# Mutating a nanobody against a DUF2384 domain-containing protein

The target was a DUF2384 domain-containing protein, possibly a single domain of it: MNGQSISDQTWAGVRAEFTLPSLELVRRRLSELMEDPEPVIRQLVRVFIDDGTFCPGFQFLSGGQLHPTVTGLFRRAMELDIPHNYFTTWMVTPSRDLAGSRPVDRLKTNPAPLHRALESFRWR

The starting binder was a nanobody (VHH) of 122 residues: QVQLQESGGGLVQPGGSLRLSCAASGYTLSRYSMNWVRQAPGEGREWVSGIDGDTGATYYADSVKGRFTIARDNVKNTLYLLMDSLKSDDTAVYYCARALFFSRLLDSFDYWGQGTQVTVSS

Structure prediction before any mutation:
Amino acid sequence: MNGQSISDQTWAGVRAEFTLPSLELVRRRLSELMEDPEPVIRQLVRVFIDDGTFCPGFQFLSGGQLHPTVTGLFRRAMELDIPHNYFTTWMVTPSRDLAGSRPVDRLKTNPAPLHRALESFRWR
Amino acid sequence: QVQLQESGGGLVQPGGSLRLSCAASGYTLSRYSMNWVRQAPGEGREWVSGIDGDTGATYYADSVKGRFTIARDNVKNTLYLLMDSLKSDDTAVYYCARALFFSRLLDSFDYWGQGTQVTVSS
């Protein structure tokens, strides 16, 4: 079953490219930017590393807004019972369904191919 | 009111050096991720370097590693880019940009300066 474990190298890569702020830091910063941050907090993509909860930086747009394609993909991933950490791994891993691109590199394009790739994702 | 103002650009020969500055006002620079982004003539914007406001860690695009150094001065509230061993490919308008959290994704940047021109030409 070790084929499903997520390596420390994966998290180091996410941190180096996008950062991984803690949920506590994100909650504090969003509260500084807006009167009611709870709708944004509720939609956050989370990963669980050791005993901490972290929020991959690729989801954030200017002004504390969340990238709508990321939020939509994450909502679908939860409906498919994809574990939180595997969703983030999928976002940063080259995919054959995307001609070798990573989902995170396609966020400015039509999201339909990303949704099709997510439906095909085999995380077990 | 948040404002970012770049300076220090100019004309330089290949192999030369420049130091760019980005004066920040309206906020404390050290609380945010600060970045340099460049745009060459006829091309899209390319992330160059960033400093994570949380950790102070510095990051560089592969094209500039070992030649460029990002730094900040919290007393002057100013971001710097020290550029050494400049090449013609470094010719671009250089912008400083702020993000709430470090990310190389340009859509995460909420404030941008107006840019300073760097021209590397013999």

Numbering is sequential along each chain and follows no antibody scheme. Residues belong to the binder unless marked as the target's. Every structure, and every gain, loss or lack of change in binding, was estimated by computation rather than measured.

The site combined hydrophobic side chains with charged and polar neighbours. In CDR3, F101 lay among target P21, V26, R29 and F60, L100 met target L33, and L105 rested against target F18, F58 and V104. F102 covered target E17 to T19, while R104 made a main-chain hydrogen bond with target E17. In CDR2, D52 hydrogen-bonded to target T19. Salt bridges joined R31, D54 and D107 to target E32, R29 and K108, respectively.

Each design was built on and compared with the best so far, called the working design.

## 1. F101->Y/D107->Q

F101 occupied the largely nonpolar patch around target P21, V26 and F60, and D107 paired with target K108. Mutating both was predicted to impair binding severely, so the starting nanobody remained the working design.

The mutant could not be placed reliably on the target. Burying tyrosine's hydroxyl may have been costly, and neutral glutamine cannot form a salt bridge, but the effects could not be separated.

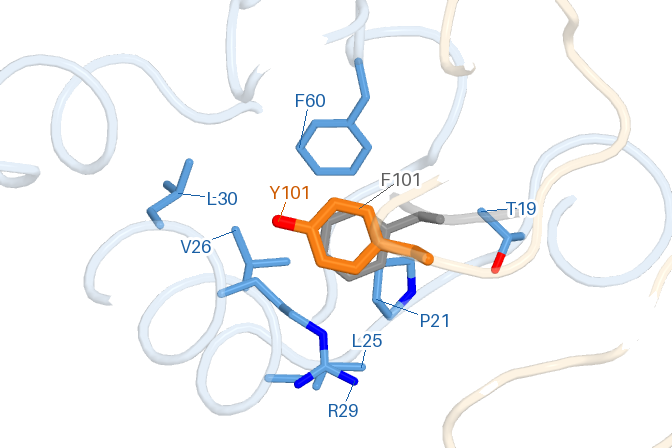
F101->Y beside target P21, V26, R29 and F60, with the old side chain gray, the new one orange and target residues blue. Each close-up shows one of several predicted models, with close polar atoms joined by dashes; only those that persist from model to model count as bonds in the text.

## 2. A99->G/L100->G

In CDR3, A99 had no consistent target contact, while L100 leaned against L33 on a target helix. The double glycine mutation was expected to hurt badly and was discarded.

No dependable binding mode emerged. Glycine removes leucine's hydrophobic surface, and consecutive glycines may also have made the loop too flexible.

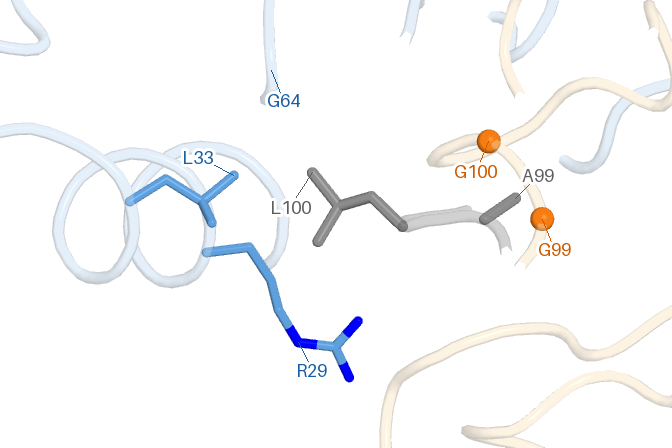
A99->G/L100->G laid onto the earlier design's pose, near target R29, L33 and G64.

## 3. A57->T/S108->N

A57 in CDR2 made no lasting contact, and S108 in CDR3 only grazed target F60 and S62. This pair was predicted to improve binding, and the mutant became the working design.

N108 lay against target F58 and hydrogen-bonded to the backbone of target F58 and F60. Elsewhere, S103 gained contact with target F18, and D52 lost its bond to target T19. Asparagine's amide probably reached main-chain groups that the shorter serine could not. T57 still had no regular partner, making N108 the likelier contributor, although it was not tested alone.

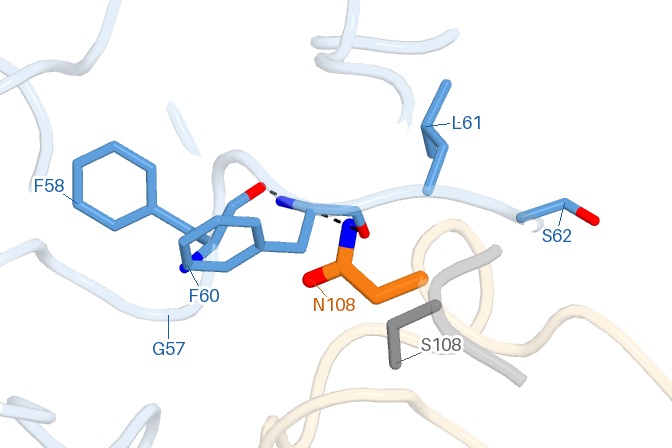
S108->N beside target F58, F60 and S62.

## 4. Y32->L/D107->Q

Y32 in CDR1 brushed target R29 and L33, while D107 sat against target K108. By the model, this mutant was less likely to bind, and design 3 stayed in place.

L32 kept only a faint contact with target R29, and Q107 lost hold of the target. The salt bridge from R31 to target E32 also disappeared, as did contacts of Y59 and F102 with target A16 and E17. Removing a negative charge near lysine, or an aromatic ring from CDR1, may have shifted the wider interface.

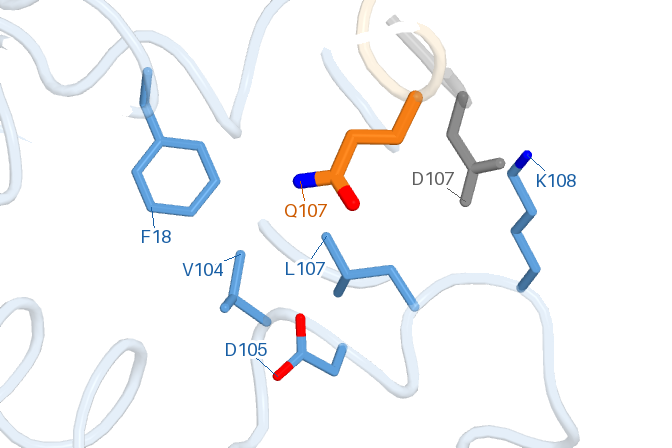
D107->Q near target V104, D105 and K108.

## 5. T28->S/T55->S

Neither T28 in CDR1 nor T55 in CDR2 touched the target consistently. Trimming both to serine was predicted to be advantageous, and both mutations joined the working design.

The serines made no regular contact either, so the interface contacts do not explain the gain.

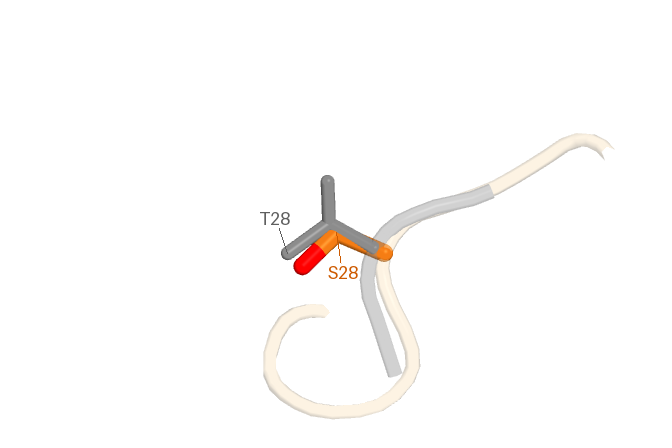
T28->S, with no target residue close enough to be drawn.

## 6. Y59->A/D110->G

Y59 in CDR2 rested on target A16, and D110 in CDR3 on target S62. Shrinking both was expected to help, and this became the working design.

A59 no longer engaged the target, and G110 only skimmed target S62. Contacts of D54 with target L25 and S103 with target F18 were also lost. However, R98 now hydrogen-bonded to target S62 through both backbone and side-chain groups. Removing the aspartate may have made room for the arginine or freed it from an internal charge pair, though A59 could also have contributed. A mutation can thus change what an unmutated residue does.

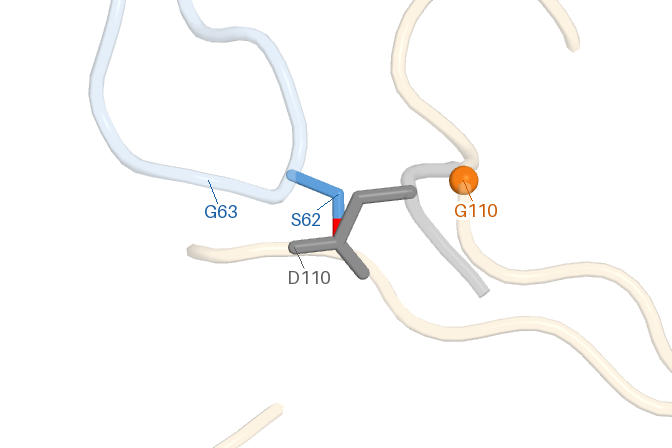
D110->G beside target S62 and G63.

## 7. A99->N/G110->Y

A99 and G110 were both small residues in marginal contact with target S62. Enlarging them was predicted to be highly damaging, and design 6 was kept.

The modelled complex was too uncertain to assign contacts. The extra bulk may have crowded CDR3 where R98 met the target loop.

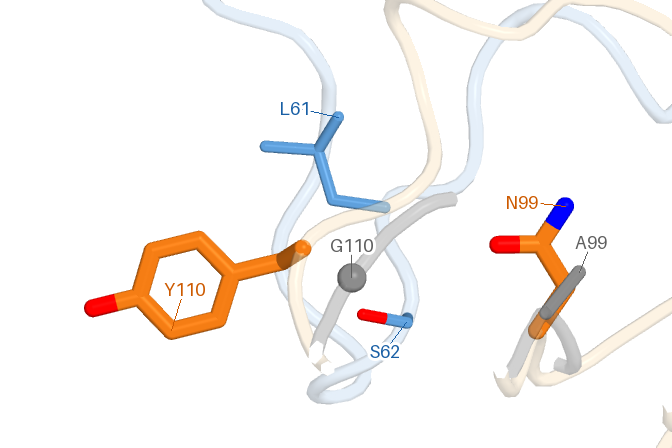
A99->N/G110->Y near target L61 and S62.

## 8. R104->P/N108->F

R104 bonded backbone to backbone with target E17, and N108 bonded to the main chain of target F58 and F60. The model made this design far less likely to bind, and it was dropped.

Its position on the target was unresolved. Proline lacks a backbone NH and restricts loop shape, while phenylalanine cannot replace an amide's hydrogen bonds, so either attachment could have failed.

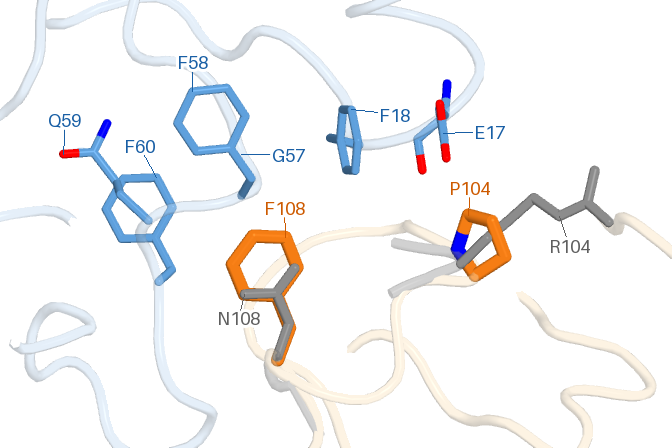
R104->P/N108->F laid onto the earlier design's pose, near target E17, F18, F58 and F60.

## 9. F101->M/N108->V

F101 nestled among target P21, L25, V26, R29 and F60, while N108 held the nearby target backbone. These mutations were predicted to impair binding greatly, leaving the working design unchanged.

No trustworthy arrangement was found. Flexible methionine may fill the patch less well than a flat ring, and valine's side chain offers no hydrogen bonds.

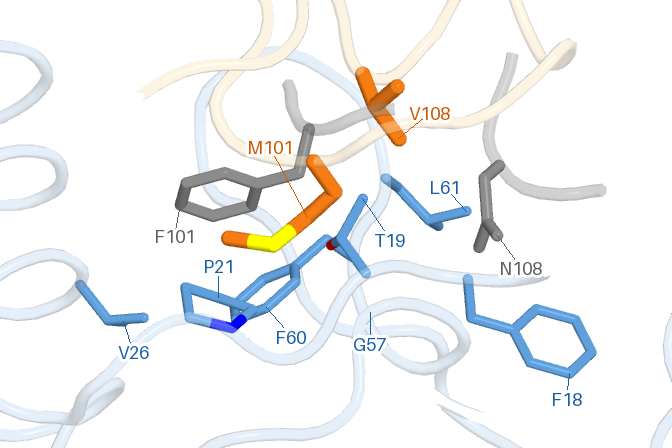
F101->M/N108->V among target F18, P21, V26 and F60.

## 10. A99->L/Y111->M

A99 lightly touched target S62, and Y111, at the end of CDR3, lay against the same serine. Replacing them was expected to hurt considerably, and neither mutation was kept.

The new contacts could not be established. Leucine may have been too large for position 99, or the tyrosine ring may have supported the loop's base.

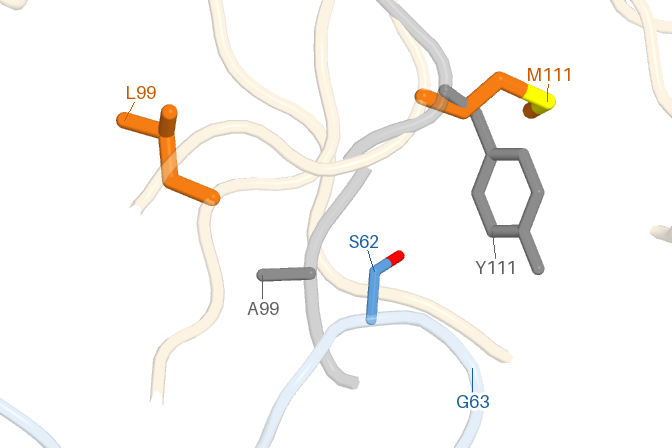
A99->L/Y111->M laid onto the earlier design's pose, beside target S62 and G63.

## 11. A99->G/N108->S

This design removed the methyl group of A99, near target S62, and returned N108, the partner of target F58 and F60, to serine. It was predicted to be very damaging and was set aside.

G99 still grazed target S62, but S108 only brushed target F60 to S62, without the asparagine's hydrogen bonds. R98 lost its backbone-mediated bonds with target S62, and L100 parted from target F60, although D54 regained its salt bridge to target R29. This supports a need for asparagine's reach, with glycine's flexibility another possible cause.

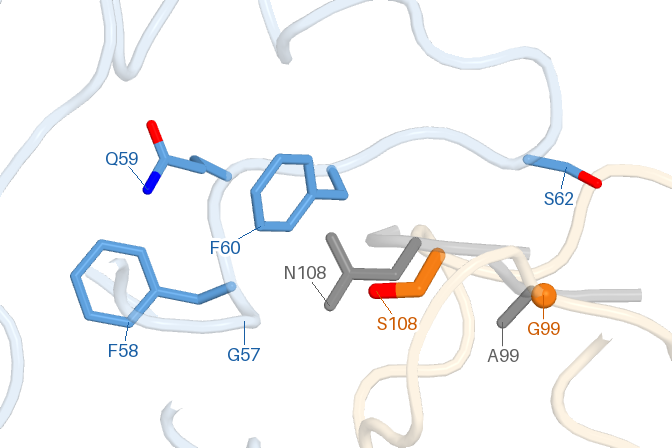
A99->G/N108->S near target F58, F60 and S62.

## 12. F102->Q/N108->R

F102 covered target T19, and N108 fitted against the target backbone at F58 and F60. Binding became much less likely in the model, so design 6 remained the working design.

The nanobody found no convincing placement. Arginine can donate hydrogen bonds but may be too long here, while glutamine gave up an aromatic surface.

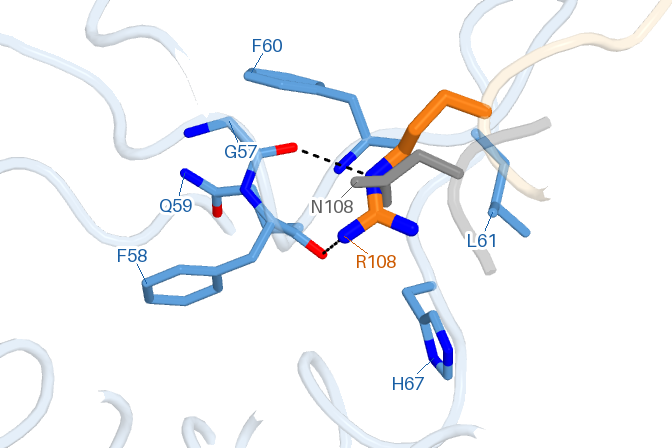
N108->R near target F58, F60 and H67.

## 13. S103->D/F109->H

Both CDR3 residues made only glancing contacts, S103 with target E17 and F18, and F109 with target S62. The pair was predicted to impair binding sharply and was not adopted.

The bound geometry was uncertain. Aspartate may have been repelled by target E17, or the more polar histidine may have unsettled the loop's own packing.

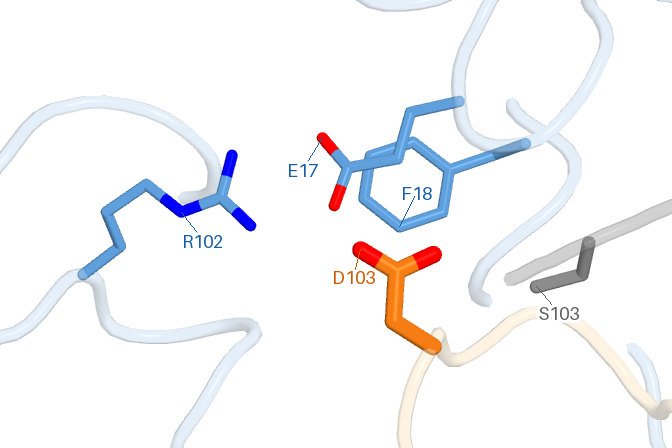
S103->D laid onto the earlier design's pose, near the target's E17, F18 and R102.

## 14. N108->S/G110->D

N108 bonded to target F58 and F60, and G110 lay just within reach of target S62. Restoring both starting residues was expected to hurt a great deal, and the reversions were rejected.

No reliable complex resulted. The hydrogen bonds of both N108 and R98 were plausibly lost. Since the starting nanobody had a defined interface with S108 and D110, the other accumulated mutations probably mattered too.

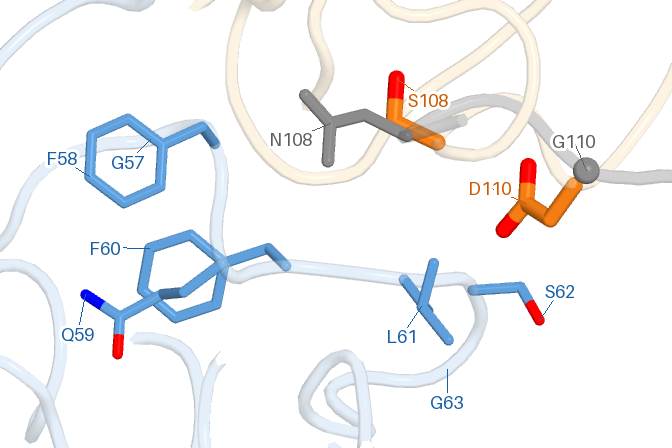
N108->S/G110->D along target G57 to G63.

## 15. A99->T/N108->A

A99 sat at the fringe of target S62, while the amide of N108 engaged target F58 and F60. This combination was predicted to be severely damaging and was not carried forward.

The model could not settle on a binding mode. Alanine has no polar side chain to offer the target backbone, and branched threonine may have fitted poorly at position 99.

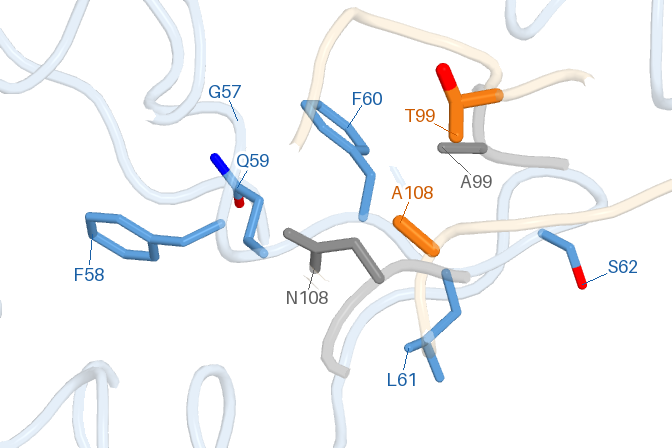
A99->T/N108->A beside target F58, F60 and S62.

## 16. R98->L/L100->F

R98 hydrogen-bonded to target S62, and L100 contacted target L33 and F60. By the model, the mutant was far less likely to bind, and design 6 was retained.

F100 spread across target R29, L30, L33, F60 and G64. In addition, Y27 met target L33, D54 formed a salt bridge with target R29, and D107 bonded to the backbone of target K108. L98, however, scarcely reached target S62. The broader contact apparently did not compensate for arginine's hydrogen bonds, though the larger ring may itself have strained the fit.

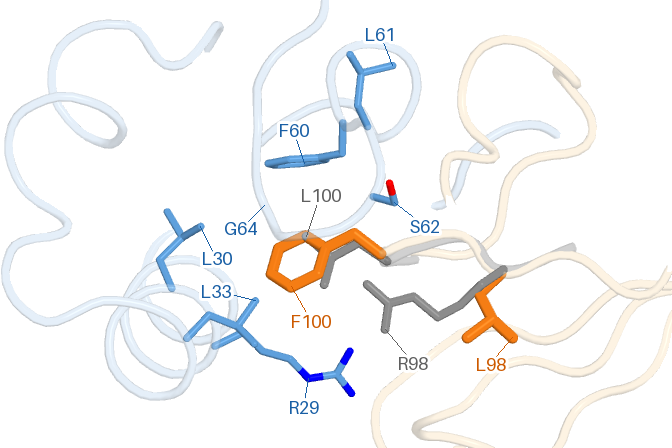
R98->L/L100->F among target R29, L33, F60 and S62.

## 17. R31->E/N108->D

R31 in CDR1 formed a salt bridge with target E32 and bonded through its backbone to target R29, despite their like charges. N108 bonded to target F58 and F60. Making both positions acidic was predicted to impair binding heavily, and the design was discarded.

Its placement was too doubtful to interpret. Glutamate might attract target R29 but would probably repel target E32. Aspartate resembles asparagine in shape, yet cannot donate hydrogen bonds to backbone carbonyls.

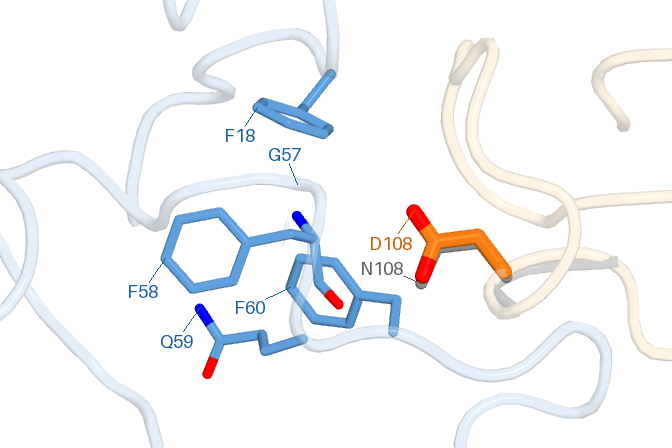
N108->D laid onto the earlier design's pose, near target F18, F58 and F60.

## The resulting nanobody

The best overall was design 6, carrying T28->S/T55->S/A57->T/Y59->A/S108->N/D110->G: QVQLQESGGGLVQPGGSLRLSCAASGYSLSRYSMNWVRQAPGEGREWVSGIDGDSGTTAYADSVKGRFTIARDNVKNTLYLLMDSLKSDDTAVYYCARALFFSRLLDNFGYWGQGTQVTVSS

It was predicted to bind far better than the starting nanobody, with moderate confidence in its modelled interface.

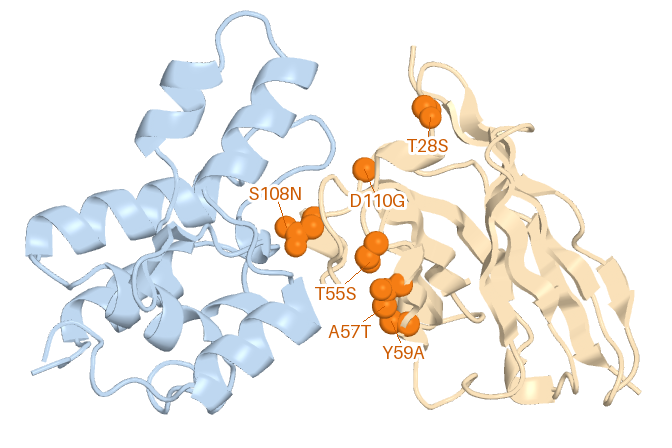
The whole final complex, with the target pale blue, the binder pale orange and side chains that differ from the start as orange spheres.

## What this target wants from a binder

The predictions favor an interface carried mainly by CDR3, with a hydrophobic centre. Phenylalanine at 101 fits among target P21, L25, V26, R29 and F60. Around it, L100 meets target L33 and F60, F102 meets target T19, and L105 meets target F18.

They also favor well-placed hydrogen bonds: asparagine at 108 for the backbone of target F58 and F60, arginine at 98 for target S62, and an available main chain at 104 for target E17. Near target S62, the preferred combination was alanine at 99, glycine at 110 and aromatic residues at 109 and 111. Complementary charges completed the site, with R31 facing target E32 and D107 beside target K108.

The predictions argue against replacing N108, changing the size of A99, altering the CDR3 aromatic rings, putting proline at 104, placing acids near target E17 or E32, and trading R98's hydrogen bonds for hydrophobic bulk. Because the mutations came in pairs, each single-position preference remains an inference.